# Side-chain variants of a nanobody against a Kunitz domain protein

The target was BPTI/Kunitz domain-containing protein 3 from Pinctada maxima, modelled with this sequence: QFDPSKWFMGSNLGGLQGFGVLPARCLNYLEAGYSRGNRLPSHRFFFNSTSGNCEQFVYYGRGGNRNNFRDVFKCMKSCGCKQQRNGGVPCNPPSQPVVRYYYDTFTKLCNTFQHTGCGGNSNHFKDWNDCFFTCGNGFET

The starting binder was a nanobody (VHH): QLQLVESGGGLVQAGGSMRLSCAASRNIGNFLLGWHRQAPGKQRELVAKILSTRTYYADSVKGRFTISRDNTKNTVYLQMNSLKVEDTAVYYCAARRVRSGKKYWGQGTQVTVSS

Backbone model:
């Protein structure tokens, strides 16, 4: 139940490198909103804190909350990439661990970690370029 | 230093097409490359980016614009189809060396879409 890495808030006070602190918007429940006027339904993404994934939903055009993104990359950049790395769960049948990449919010670079191949969260990539392309700061200052 | 020079901009009718080019002064193989635009009175916004074979497009241009690169010519392109008046902006080529983070910008090329 208690997971220190999950309960420690992101802090600039030394020694907390590597802990993920999700922005409050990422913890909002899914709210699909409502139709009114000339606003049409559209496909959006929200961060599902239970699964650790950005997931598609139908947004009806009005209302809702800030856990609502027009594309999966914005959802990943705001939420998915900010999760602490998770090495997954034991596979069934058992398999050998594999090397994967995760985004480190402190260094703003992608690094390797061991993963079971099963479970985990979306801060998890097979290729360094995919990790950096998805989570890296790109052209921002 | 890396220098970037955009070309191909100009005036085009709504619904038309235009291709922008960005020539780099040296090899671009280790760079994140992109196109940004800045419309009058607005902040500069990312239009498209490419790293290796991976591409991303802003929602406002997806399906209409295509970014591509030719590493042998040190050139990145933006093919713009089905242009709209709201695509009117100065378009900037950008490059970033992925590990060091050093960023390079071109001087921009004007694209004007008339109704």
């Amino acid at each position: 139940q208690f997971d220190p890495s999950k309960w420690f808030m992101g802090s600039n006070l030394g020694g907390l490198q590597g802990f993920g602190v999700l922005p409050a918007r990422c913890l909002n429940y899914l709210e699909a909103g409502y139709s009114r006027g000339n606003r049409l339904p559209s496909h959006r993404f929200f961060f599902n804190s239970t699964s650790g994934n950005c997931e598609q939903f139908v947004y009806y055009g009005r209302g809702g909350n800030r856990n609502n993104f027009r594309d999966v990359f914005k959802c990943m950049k705001s939420c998915g990439c900010k999760q602490q790395r998770n090495g997954g769960v034991p596979c069934n049948p058992p398999s050998q661990p594999v090397v994967r990449y995760y985004y480190d919010t402190f260094t703003k670079l992608c690094n390797t970690f061991q993963h079971t191949g099963c479970g985990g969260n979306s801060n998890h990539f097979k290729d360094w370029n995919d990790c950096f392309f998805t989570c890296g700061n790109g052209f921002e200052t | 230093q890396l220098q970037l020079v955009e070309s191909g901009g100009g005036l085009v009718q709504a619904g038309g097409s235009m291709r922008l080019s960005c020539a780099a002064s040296r090899n671009i193989g280790n760079f994140l490359l992109g196109w940004h635009r800045q419309a009058p009175g607005k902040q500069r916004e990312l239009v498209a980016k490419i790293l290796s074979t991976r591409t991303y497009y802003a929602d406002s241009v997806k399906g209409r614009f295509t970014i591509s690169r030719d590493n042998t010519k040190n050139t990145v392109y933006l093919q713009m189809n089905s242009l709209k008046v709201e695509d009117t902006a100065v378009y900037y080529c950008a490059a970033r060396r992925v590990r060091s983070g050093k960023k390079y910008w071109g001087q921009g090329t004007q694209v004007t879409v008339s109704s």

The site comprised a helical surface bearing target W128, F132 and F133, the nearby acidic D127 and D130, and a loop carrying F139. Numbering is sequential along each chain and follows no antibody scheme. All structures and outcomes here were computed, not measured.

## Design 1

K49->W, I50->M and R96->D were combined. Binder K49 had hydrogen-bonded to the backbone of target F133, which I50 only grazed. Binder R96 had touched target F132 and F139 and hydrogen-bonded to N137 and G138. The modelled interaction became far weaker, with no reliable pose. Lost hydrogen bonds may have contributed, but no change was isolated.

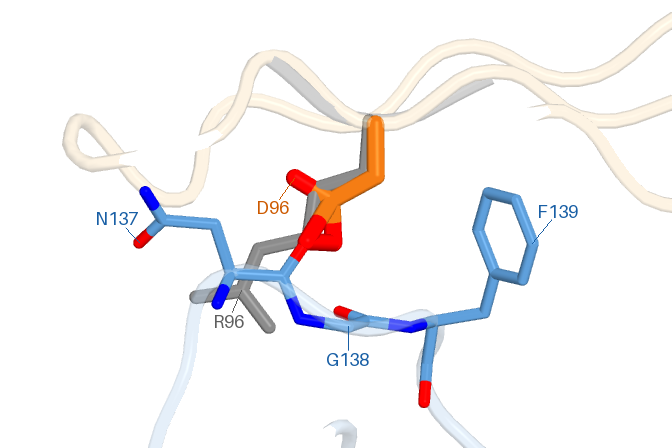
R96->D near target N137, G138 and F139 (blue), with the old side chain gray, the new one orange and the old binder overlaid on the new pose. Only one of the repeated predictions is pictured each time, with dashes for its possible hydrogen bonds; a bond that most other predictions lack is treated as absent in the text.

## Design 2

The starting nanobody received R54->N, T55->I and V98->L. R54 had formed salt bridges with target D127 and D130, T55 had brushed F133, and V98 had rested against W128 and F132. This design was superior by the score and became the running best.

N54 hydrogen-bonded to target K6 and D130, I55 remained peripheral, and binder K49 lost its backbone bond. L98 kept both aromatic partners and perhaps filled the space beside them better, although the credit could not be divided.

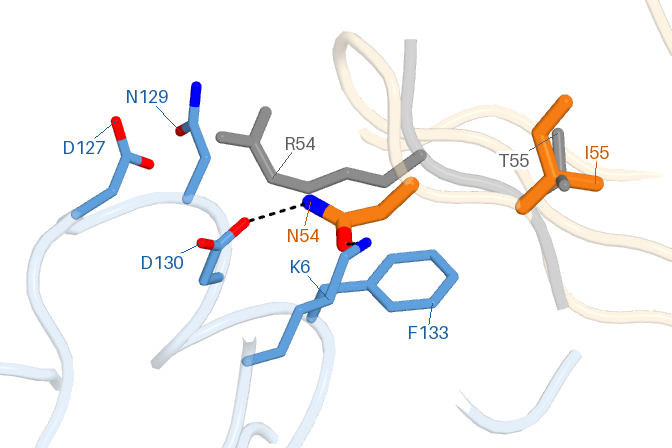
R54->N and T55->I with target K6, D127, N129, D130 and F133.

## Design 3

K103->L replaced a CDR3 lysine that touched target F139 and hydrogen-bonded to the E140 backbone. The change was predicted to strengthen binding and was carried forward. L103 still met F139, while binder R96 left that ring and took over the E140 bond. Binder K49 reached F139 and regained its bond to F133. Leucine probably gave the phenyl ring a more suitable, nonpolar neighbour.

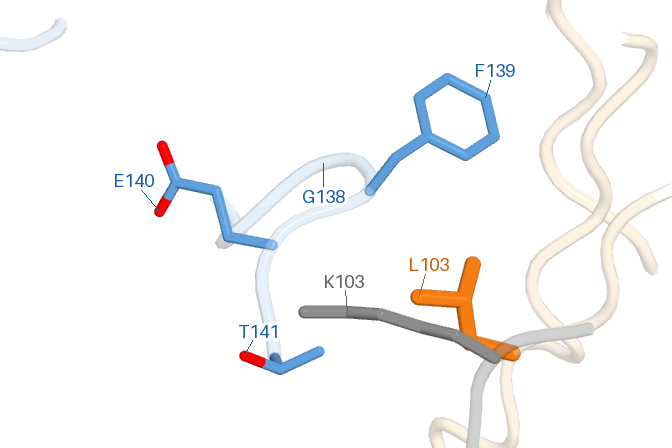
K103->L beside target G138, F139, E140 and T141.

## Design 4

K49->F altered the CDR2 lysine that lay against target F133 and F139 and bonded to the F133 backbone. By the model, this design was far less likely to bind than the running best. No dependable pose emerged. Phenylalanine, like the earlier tryptophan, is bulky and lacks lysine's flexible amine, which suggested a need for a slender hydrogen-bond donor.

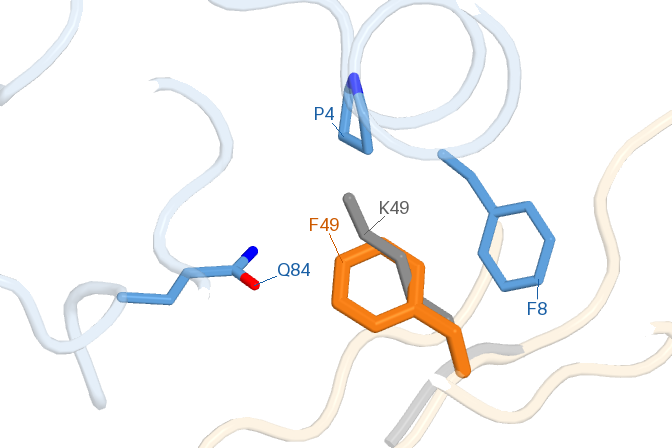
K49->F with target P4, F8 and Q84, the old binder superimposed on the new pose.

## Design 5

L32->M, N54->R and R96->W came together. In CDR1, L32 had contacted target F133, G138 and F139. N54 had bonded to target D130, and R96 to the G138 and E140 backbone. The set was predicted to diminish binding sharply, and the nanobody could not be placed with confidence. Losing arginine's hold on the loop was one plausible cause.

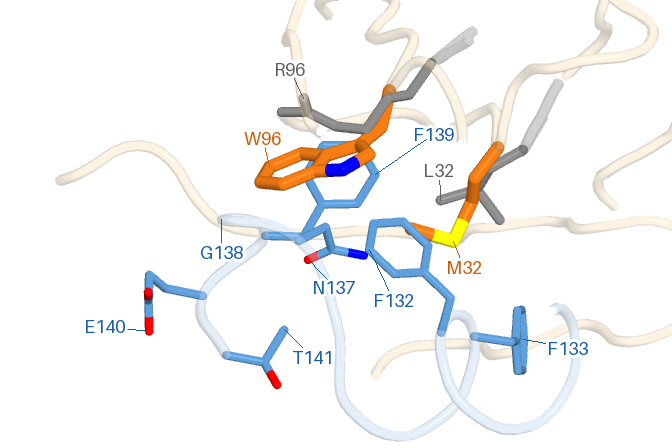
R96->W and L32->M with target F132, F133 and N137 through T141.

## Design 6

This design carried L33->Y, L51->N and N54->I. L33 had skimmed target F139, L51 had leaned on N129 and F133, and N54 had bonded to D130. It was far inferior to the running best by the score, and its pose was uncertain. Reversing the polarity of two CDR2 positions may have cost both nonpolar packing and a hydrogen bond.

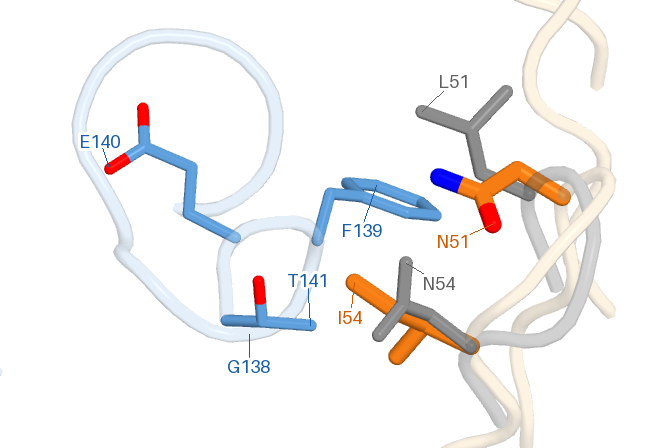
N54->I and L51->N with target G138 through T141, the old binder overlaid on the new pose.

## Design 7

L32->M was joined by R96->I and L103->K. Both leucines had touched target F139, while R96 had contacted F132 and bonded to the loop backbone. The modelled interaction weakened greatly.

M32 touched target F133 and F139, and K103 bonded to G138. I96 met F132, G138 and F139, but its side chain could donate no hydrogen bonds. That loss and the reversal of design 3 probably outweighed gains elsewhere, including a salt bridge from binder K49 to target E140.

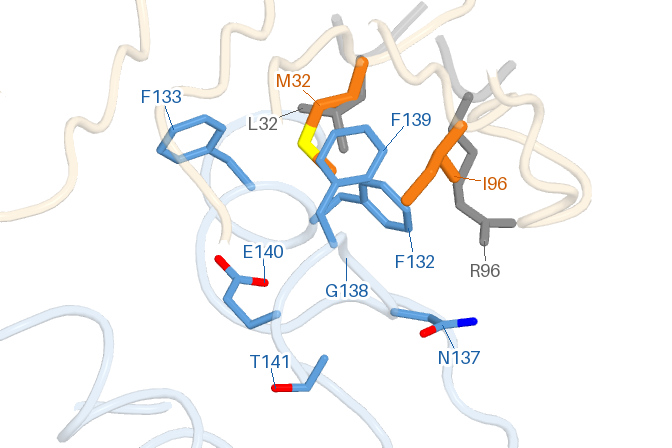
R96->I and L32->M among target F132, F133 and N137 through T141.

## Design 8

N54->W alone replaced the asparagine that bonded to target D130 and touched F133. It was predicted to weaken binding greatly. Tryptophan kept both interactions and added target D127 and N129, while binder R96 shifted from F132 toward N137 and F139. The contacts did not readily explain the loss, though the large ring may have fitted this polar edge poorly.

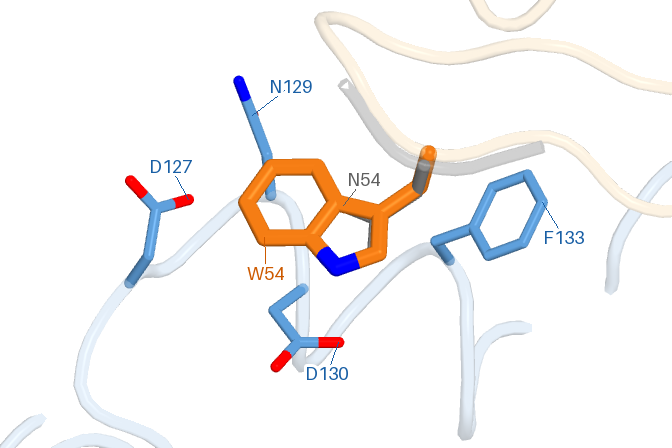
N54->W beside target D127, N129, D130 and F133.

## Design 9

L32->M, N54->L and L103->K changed two neighbours of target F139 and the partner of target D130. The model rated this design much less likely to bind than the running best and gave no trustworthy pose. Leucine could not supply the D130 bond, and lysine had already fared worse at 103, so both may have contributed.

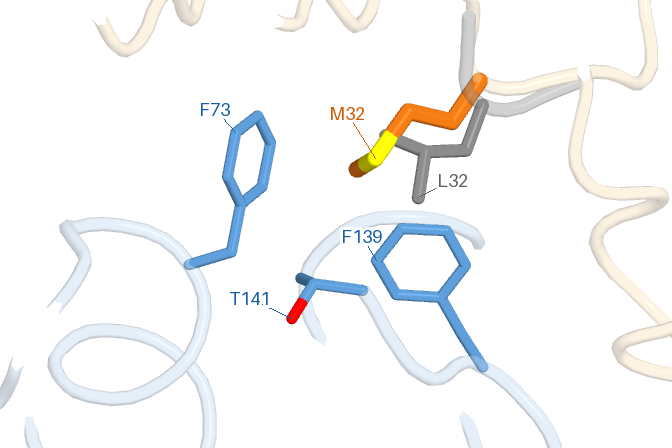
L32->M with target F73, F139 and T141, the old binder superimposed on the new pose.

## Design 10

L32->M was made by itself, at the leucine touching target F133, G138 and F139. Predicted binding was essentially unchanged, and L32 was retained. Methionine, similarly nonpolar, exchanged F133 for F132 and kept the loop contacts. The losses in designs 5, 7 and 9 therefore probably arose from the accompanying changes.

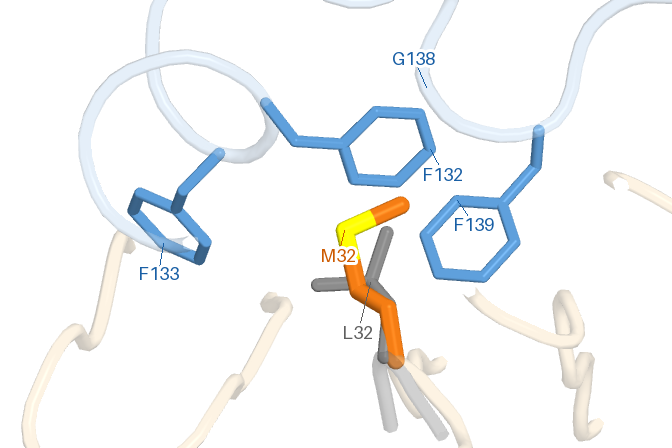
L32->M beside target F132, F133, G138 and F139.

## Design 11

L32->Y, A94->M and L98->F enlarged three side chains. L32 and A94 had bordered target F139, and L98 had contacted W128 and F132. The result was far inferior by the score.

The nanobody adopted a different pose, in which Y32 hydrogen-bonded to target T134, F98 met V72, F73 and M76, and M94 had no consistent partner. The original interface perhaps lacked room for the combined bulk.

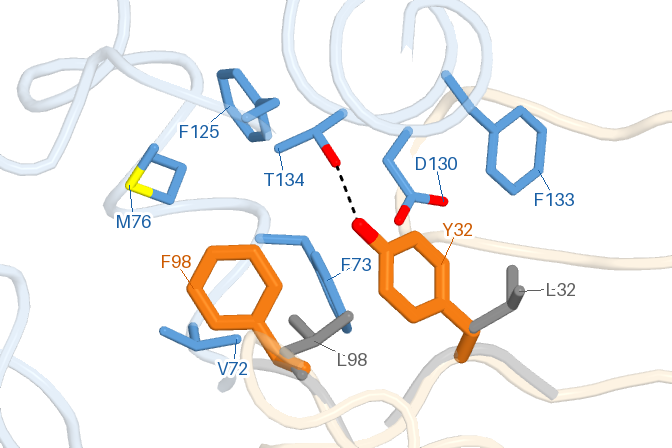
L32->Y and L98->F with target V72, F73, M76, F133 and T134, the old binder overlaid on the new pose.

## Design 12

N54->T placed another small polar residue where asparagine had engaged target D130 and F133. The modelled interaction became weaker. Threonine preserved both contacts, binder D59 gained a salt bridge to target K74, and binder R96 traded F132 packing for a bond to N137. These shifts offered no clear explanation.

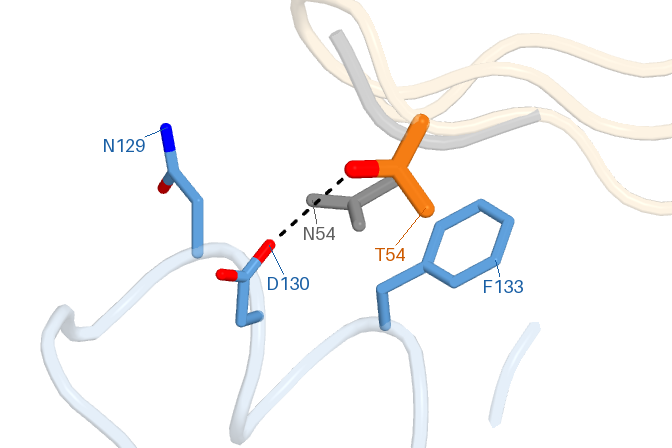
N54->T with target N129, D130 and F133.

## Design 13

R99->Q removed the charge from a CDR3 residue resting on target W128. The design was about level with the running best by the score and was not carried forward. Q99 made no persistent contact, suggesting that the arginine's packing had contributed little.

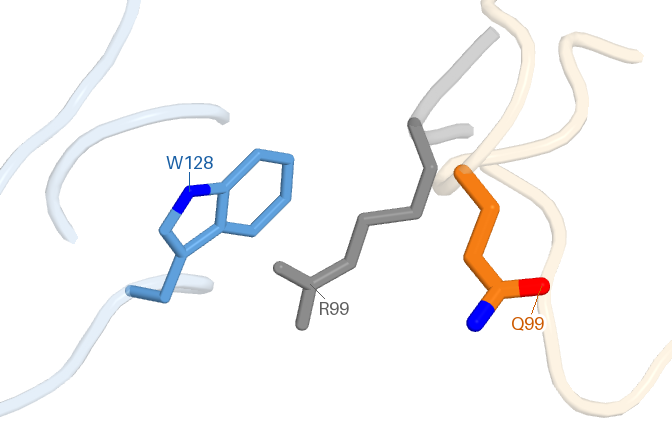
R99->Q near target W128.

## Design 14

G101->Q added a side chain at a CDR3 position that had no stable contact with the target. It was predicted to boost binding slightly and was kept. Q101 lay against target L109 and F132, probably extending the interface through packing, since no hydrogen bond appeared.

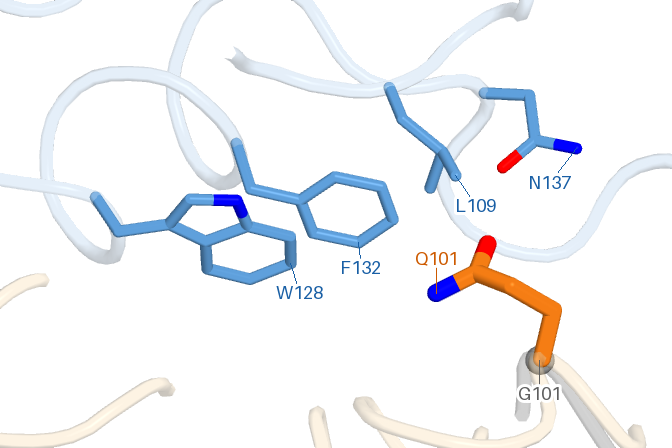
G101->Q with target L109, W128, F132 and N137.

## Overall best and target preferences

Design 14 was the overall best, carrying R54->N, T55->I, V98->L, G101->Q and K103->L. It was far superior to the start by the score, with a confidently predicted interface.

Its sequence was: QLQLVESGGGLVQAGGSMRLSCAASRNIGNFLLGWHRQAPGKQRELVAKILSTNIYYADSVKGRFTISRDNTKNTVYLQMNSLKVEDTAVYYCAARRLRSQKLYWGQGTQVTVSS

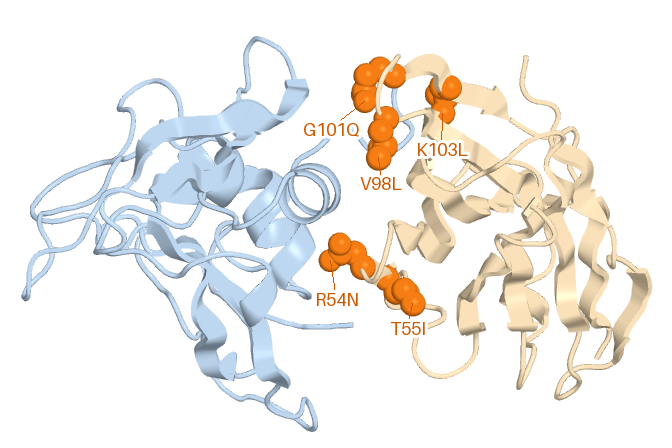
The final complex, with the target pale blue, the binder pale orange and side chains differing from the start as orange spheres.

The predictions favored nonpolar packing around the target's aromatic rings. Binder L32, H36, L46, A94, L103 and W105 surrounded target F139, with leucine preferred to lysine at 103. Binder L51 and Y56 covered target F133, L98 met W128 and F132, and Q101 added a small gain beside L109.

They also favored hydrogen-bond donors at three binder positions: lysine at 49 for the target F133 backbone, asparagine at 54 for D130, and probably arginine at 96 for the G138 and E140 backbone, although 96 was never changed alone. Methionine at 32 and glutamine at 99 were tolerated. The predictions argued against aromatic residues at 49, tryptophan or threonine at 54, and enlarging 32, 94 and 98 together.